# Changing a minibinder against a Bacteroidota sorting-domain protein

The target is a secretion system C-terminal sorting domain-containing protein from Bacteroidota.

Target sequence: MKQAIILSFLTLLLYVNVQAQDATNAVKVFPNPATNVVNIIGLLNTSTAQITIRDINGNQVLHHQWRIKNNALNIPISNLKKGIYLISIRSDLQTIQRKFYKQ

Starting binder: SEEELRKNAFFLKNVVEQTIDEEGLRLWAQIFKKMPRPREIVELALEEYGPSDPEVREGLERFRRILEEVKAQ

Folding the sequences together gives this model.
Amino acid sequence: MKQAIILSFLTLLLYVNVQAQDATNAVKVFPNPATNVVNIIGLLNTSTAQITIRDINGNQVLHHQWRIKNNALNIPISNLKKGIYLISIRSDLQTIQRKFYKQ
Amino acid sequence: SEEELRKNAFFLKNVVEQTIDEEGLRLWAQIFKKMPRPREIVELALEEYGPSDPEVREGLERFRRILEEVKAQ
């Protein structure tokens, strides 16, 4: 198969993934940097969502179930050390990952 | 101010609507105990939002208990 066709196919796969990321870009995390609370908006409502926060070493520093109402969550982070974190929000309706800086 | 107290009471109502995990409420209590007049925030939220929503009332009552436990540590 010609390499131009393979590259075109890989470009299409990347494009589809970018479009999926764009659909999830309605989900916003703020403030960033955050001090005591991180807010997430643009979420789909659900009775149960798994919230996980990991530090840069992959250590899980928060793992709880939350109810998503009014398309939003507020997560208390005052006990976290300063640094970069990955927050993961998983429900039956969506999976969202975002980075934030704890100040 | 009373305006800040009302805003914090409304925020607490949203917190208890989202946070049914007791450990999550303990994390929130660590934040609220450092706010001005934390007990008054809870009582105002109960007064304003408890009568019309039993689930919110139960969550606020649970938070009140947890706040006292966290303050006693």

Every structure and binding effect described here is a computational prediction, not a measurement.

## Mutant 1: E17D

If only binder changes predicted to improve binding are worth keeping, does E17D qualify?

Result: It qualifies; predicted binding goes up. In binder helix 1, D17 keeps the backbone hydrogen bond to target R67 and adds packing and a salt bridge with target K69. The shorter side chain probably places its negative charge better. Binder V15, I20 and W28 also gain packing on target N74, T48 and W66, respectively. This mutant becomes the working design.

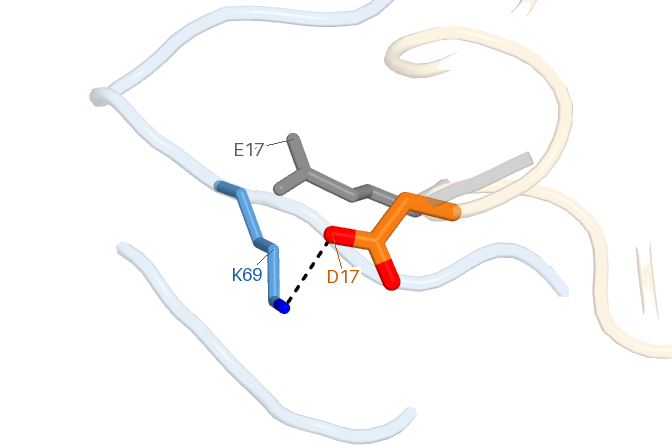
Binder E17D beside target K69, with the old side chain gray, the new one orange and target residues blue. Only one of the repeated predictions is pictured each time, with dashes for its possible hydrogen bonds; the text goes by what most predictions agree on, which may be fewer bonds.

## Mutant 2: W28F

In which direction does W28F push predicted binding?

Result: Sharply downward. W28, in binder helix 2, packs against target V37, W66, N74, I75 and P76. With phenylalanine, no reliable complex emerges. The smaller ring may cover too little of that patch in this particular design.

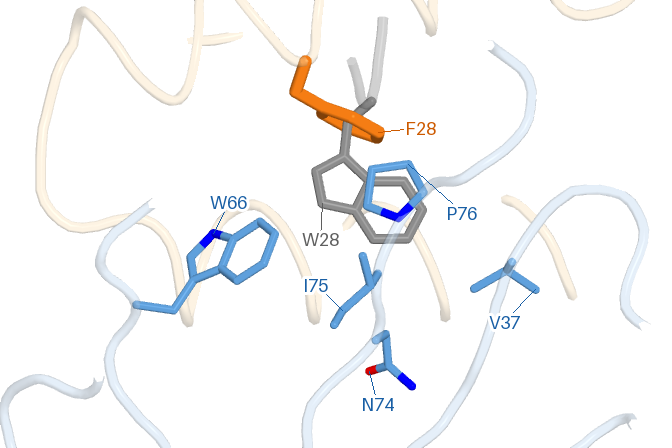
Binder W28F with target V37, W66, N74, I75 and P76.

## Mutant 3: T19G

Does T19G make the modelled association less stable?

Result: Yes, much less stable. Binder loop residue T19 rests on target W66, and the glycine mutant has no dependable placement. Glycine removes the side chain and frees the backbone, which this version of the loop may tolerate poorly.

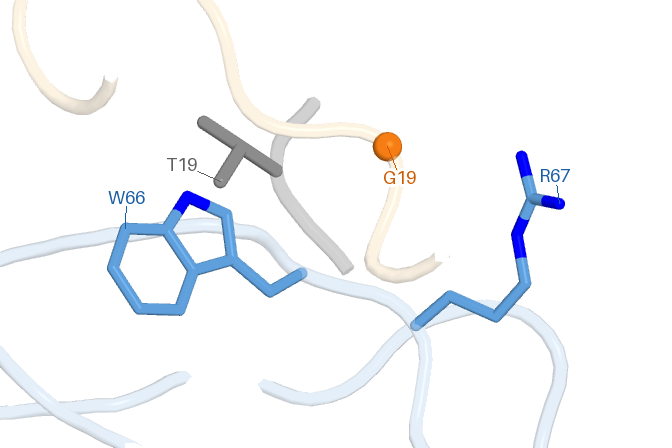
Binder T19G near target W66 and R67.

## Mutant 4: F11W/T19S/I20E/D21E

Does F11W/T19S/I20E/D21E weaken predicted binding?

Result: Yes, greatly, leaving the binder's position uncertain. Beforehand, binder F11 in helix 1 grazes target N74. In the binder loop, T19 packs on target W66, I20 lies against target T48, Q65, W66 and R67, and D21 hydrogen-bonds to target H64. Putting a charge in place of the hydrophobic I20 could be costly, but no change can be singled out.

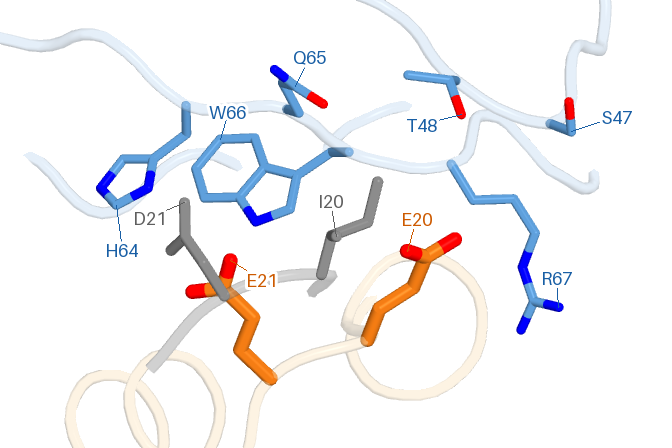
Binder I20E and D21E with target T48, H64, Q65, W66 and R67.

## Mutant 5: F11L/Q18A/D21S/L27V

How does F11L/Q18A/D21S/L27V affect predicted recognition of the target?

Result: Recognition suffers badly, and no credible arrangement is found. Binder Q18, in helix 1, packs on target L73 and hydrogen-bonds to target R67 and N74. Alanine cannot supply its side-chain bonds. The binder residues meeting target N74 (F11), H64 (D21) and P76 (L27) shrink too, so the cause remains open.

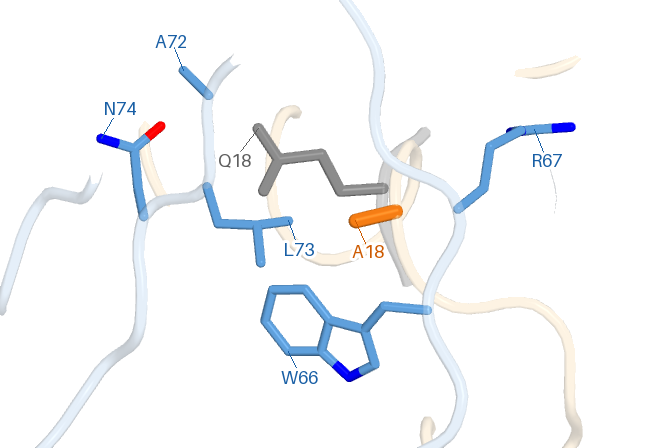
Binder Q18A with target W66, R67, L73 and N74.

## Mutant 6: I20P

How does I20P look for predicted binding?

Result: Poor; it deteriorates. Binder I20 packs on target T48, Q65, W66 and R67, whereas proline only skims Q65, W66 and R67. Binder T19 gains a hydrogen bond to target W66, but binder W28 loses its packing there. In this setting, the lost packing seems to outweigh the gain.

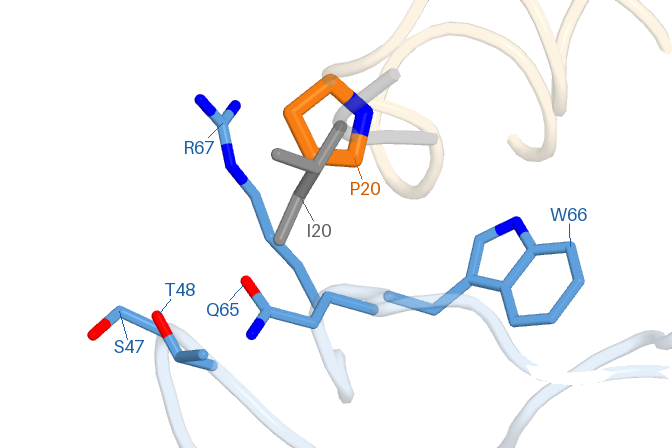
Binder I20P with target T48, Q65, W66 and R67.

## Mutant 7: F11Y/Q18L/T19Q/E23D

Does F11Y/Q18L/T19Q/E23D earn a place by improving predicted binding?

Result: It doesn't; predicted binding falls steeply, with no trustworthy pose. Leucine at binder position 18 lacks the amide that can hydrogen-bond to target N74. That is a plausible cause, but the binder residues meeting target N74 (F11), W66 (T19) and H64 (E23, in helix 2) change as well.

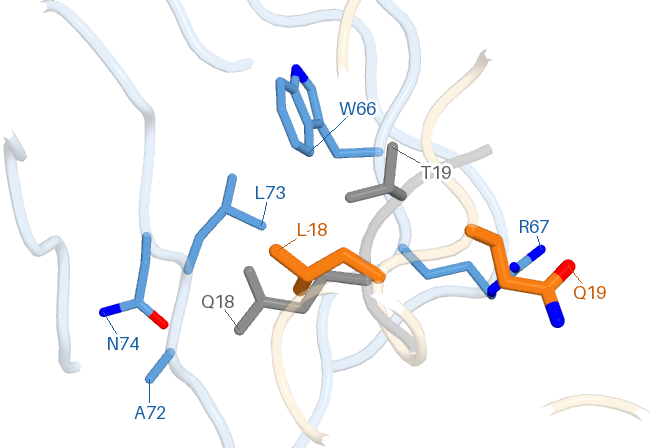
Binder Q18L and T19Q, laid onto the earlier design's pose, with target W66, R67, L73 and N74.

## Mutant 8: F11M

Which way does F11M move predicted binding?

Result: Far downward. Binder F11 only brushes target N74, and methionine makes no lasting target contact. Binder T19 and W28 also lose their packing on target W66. So light a direct contact hardly explains the drop; the rigid ring may help hold other binder residues in place.

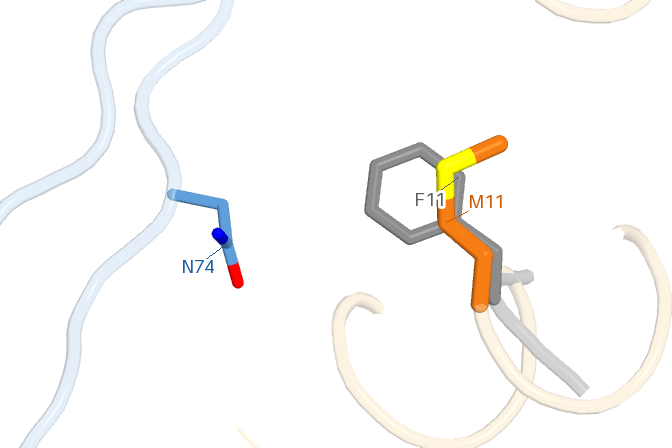
Binder F11M beside target N74.

## Mutant 9: F11N/D17E/L27Q/I31P

Is the modelled complex less stable with F11N/D17E/L27Q/I31P?

Result: Yes, far less, with no reliable placement. Reversing E17D removes the aspartate that pairs with target K69. Binder F11 and L27, near target N74 and P76, turn polar. Proline replaces binder I31, which packs on target N36, P76 and S78, and may distort helix 2. Any of these could contribute.

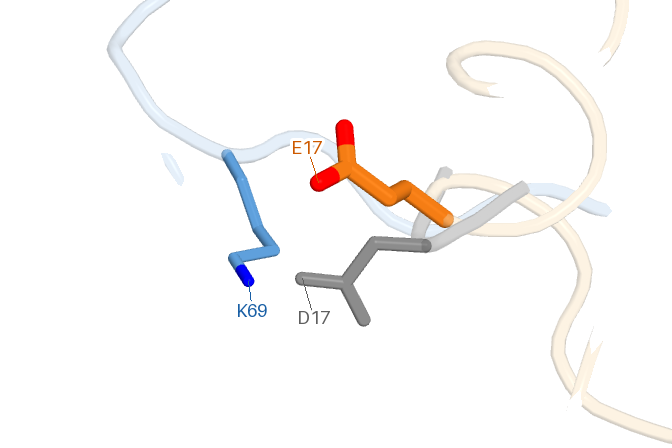
Binder D17E beside target K69.

## Mutant 10: D21T

Is D21T expected to weaken binding?

Result: No, predicted binding looks about the same. Binder D21 hydrogen-bonds to target H64, while threonine only grazes H64 and Q65. Binder I20 also loses its packing on target T48. Neither contact appears essential, and the working design keeps D21.

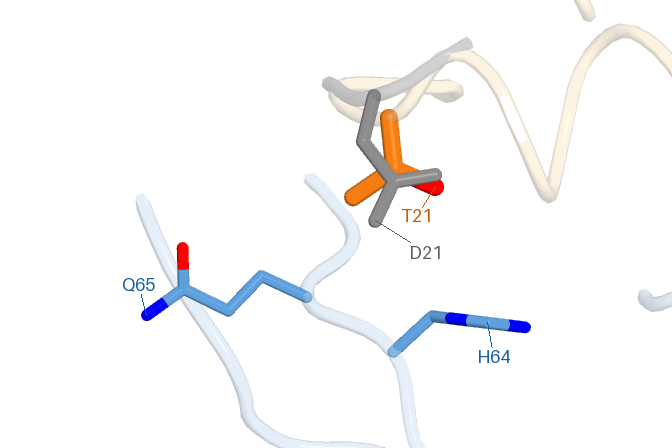
Binder D21T with target H64 and Q65.

## Mutant 11: V15I/I20P/W28F/Q30E

What does V15I/I20P/W28F/Q30E do to predicted recognition?

Result: Recognition improves, and all four changes enter the working design. Binder F28 packs on target W66, N74 and P76, without tryptophan's reach to V37 and I75. Binder I15, P20 and E30 have no stable target contacts, although V15 packed on N74, I20 packed around W66, and Q30 grazed S78 and N79.

Meanwhile, binder F11 gains packing on target V37, and binder Q18 packs on target W66 and N74, giving up its hydrogen bond to the N74 side chain. W28F and I20P were each unfavorable alone, so the gain seems to depend on the combination, perhaps through repacking.

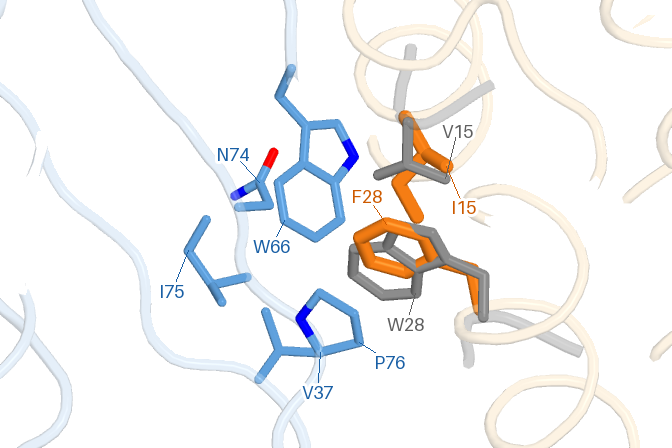
Binder W28F and V15I with target V37, W66, N74, I75 and P76.

## Mutant 12: F11L/D21S/F28Y/I31Y

What is the predicted outlook for binding with F11L/D21S/F28Y/I31Y?

Result: Very poor, and no convincing complex forms. Binder F11 loses the ring that packs on target V37 and N74, and D21 loses the carboxylate near target H64. The tyrosines add bulk and hydroxyl groups where binder F28 and I31 meet target P76. Crowding is possible, but the changes cannot be separated.

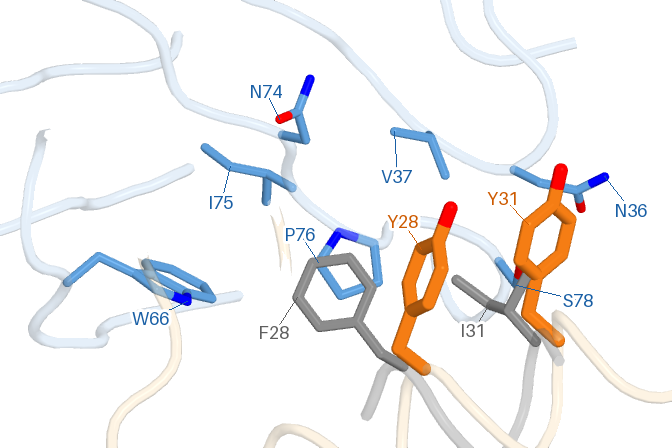
Binder F28Y and I31Y with target N36, W66, N74, P76 and S78.

## Mutant 13: E48K

If a mutant must raise predicted binding to be kept, does E48K qualify?

Result: It doesn't; predicted binding is essentially flat. Position 48, in binder helix 3, has no persistent target contact with either residue, which probably explains why reversing its charge matters little.

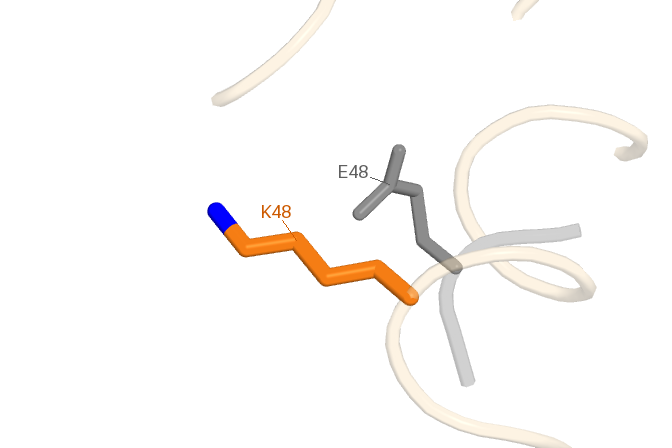
Binder E48K, with no target residue close enough to be drawn.

## Mutant 14: Q18T

In which direction does Q18T shift predicted binding?

Result: Steeply downward, with no dependable pose. Binder Q18 packs on target W66, L73 and N74, pairs backbone to backbone with R67, and hydrogen-bonds to the N74 backbone. Short, branched threonine probably cannot span this site. The alanine and leucine mutants also fit a need for glutamine's long, polar side chain, though they carry other changes.

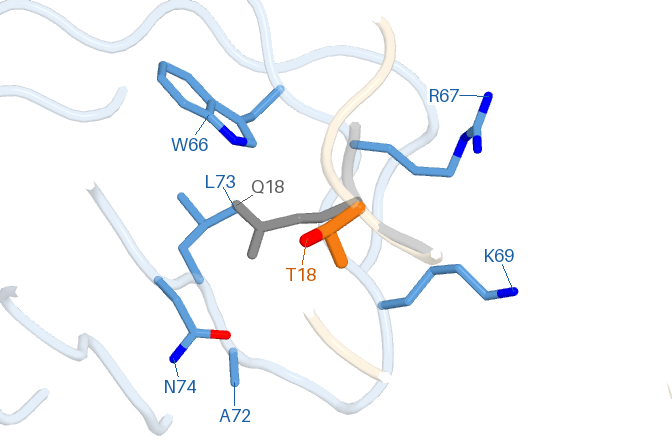
Binder Q18T with target W66, R67, L73 and N74.

## Mutant 15: T19G

Does T19G destabilize the modelled association in the present working design?

Result: No, it becomes much more stable, and G19 is carried forward. Binder T19 packs on and hydrogen-bonds to target W66, while glycine merely brushes W66 and R67. However, binder P20 now packs on W66, and binder N14 and D17 gain hydrogen bonds to target N70. Binder D21 loses its hydrogen bond to target H64, and binder E23 and L27 lose packing on H64 and W66, respectively.

The same change fares badly in mutant 3, before V15I/I20P/W28F/Q30E. Flexible glycine may let the loop settle differently when rigid proline follows it, though that pairing is not tested in isolation.

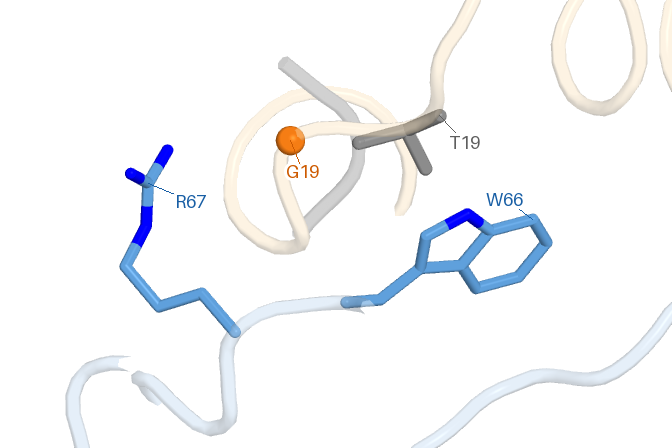
Binder T19G near target W66 and R67.

## Mutant 16: I15V/G19H/P20A/D21S

Does I15V/G19H/P20A/D21S weaken predicted binding?

Result: Yes, severely, and the binder cannot be placed with confidence. Binder P20 packs on target W66, while I15, G19 and D21 lightly touch target N74, R67 and H64, among others. Replacing both glycine and proline may reshape the loop, but individual effects are unknown.

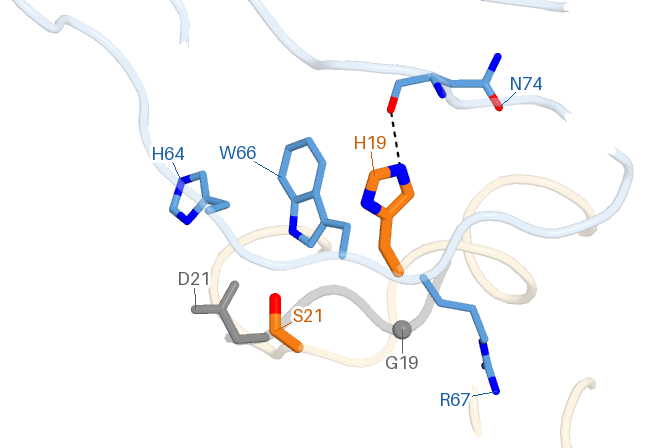
Binder G19H and D21S with target H64, W66, R67 and N74.

## Mutant 17: F11Q

How well is the binder predicted to recognize the target after F11Q?

Result: Recognition suffers greatly. Binder F11 packs on target V37 and N74, whereas glutamine holds no steady contact. Binder I15 gains packing on N74, evidently too little to compensate. As with methionine, a flexible chain seems a poor substitute for the ring.

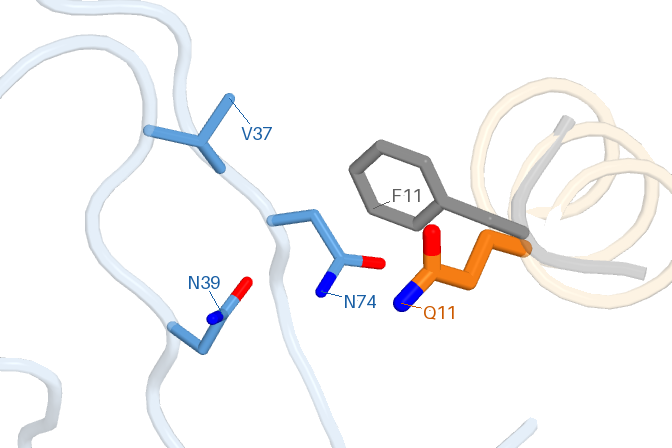
Binder F11Q with target V37, N39 and N74.

## Mutant 18: P20Y

How does P20Y look for modelled binding?

Result: Very poor; it deteriorates sharply. Binder Y20 keeps proline's packing on target W66, adds L73 and hydrogen-bonds to the N74 backbone, but the pose shifts. Binder I15 gains packing on N74, and binder D17 and Q18 gain backbone hydrogen bonds to target K69 and R67. Lost are binder F11's packing on N74, N14's hydrogen bond to N70 and D17's packing on K69. The large ring may win its own contacts at the expense of the overall fit.

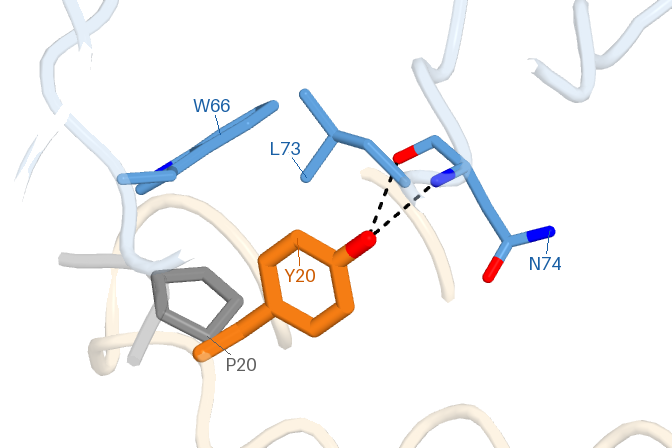
Binder P20Y with target W66, L73 and N74.

## Mutant 19: L27M

Does L27M make the cut by improving predicted binding?

Result: It doesn't; predicted binding is about level. Leucine and methionine at this position in binder helix 2 both pack on target P76, suggesting that either hydrophobic chain suffices. The working design keeps L27.

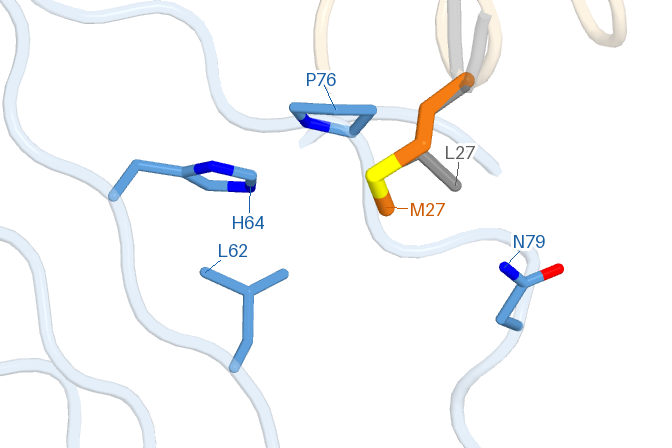
Binder L27M with target L62, H64, P76 and N79.

## The final design

The best design is mutant 15, which carries V15I/E17D/T19G/I20P/W28F/Q30E. It is predicted to bind far better than the starting binder, with a confidently modelled interface.

Final binder: SEEELRKNAFFLKNIVDQGPDEEGLRLFAEIFKKMPRPREIVELALEEYGPSDPEVREGLERFRRILEEVKAQ

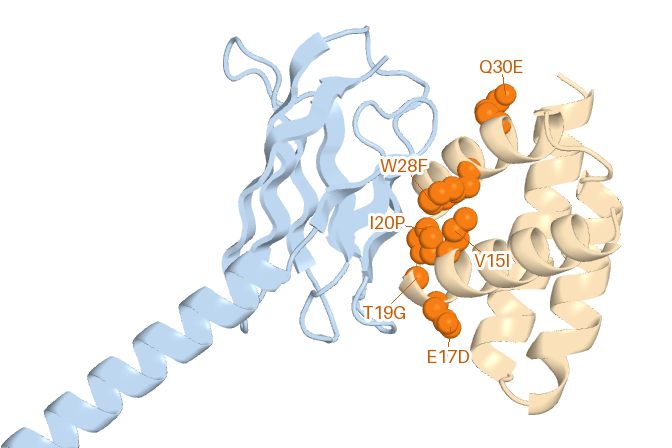
The final complex, with the target pale blue, the binder pale orange and side chains that differ from the start as orange spheres.

## What this target wants from a binder

In binder helix 1, the predictions favor phenylalanine at 11 against target V37 and N74, aspartate at 17 beside K69, and glutamine at 18 across W66, L73 and N74. Binder N14 and D17 add hydrogen bonds to target N70. Binder D53 and E55 form salt bridges with target K69 and R67, though neither is tested by a change.

In helix 2, they favor hydrophobic side chains around target P76: leucine or methionine at 27, an aromatic ring at 28, and isoleucine at 31, which is never changed alone. In the loop, they favor G19 followed by P20 against target W66. Binder positions 21 and 48 tolerate the single changes tried.

The predictions argue against flexible chains at 11, a shortened side chain at 18 and bulky tyrosine at 20. They also warn against adopting T19G, I20P or W28F piecemeal: each lowers predicted binding when added to E17D alone, yet all belong to the best design.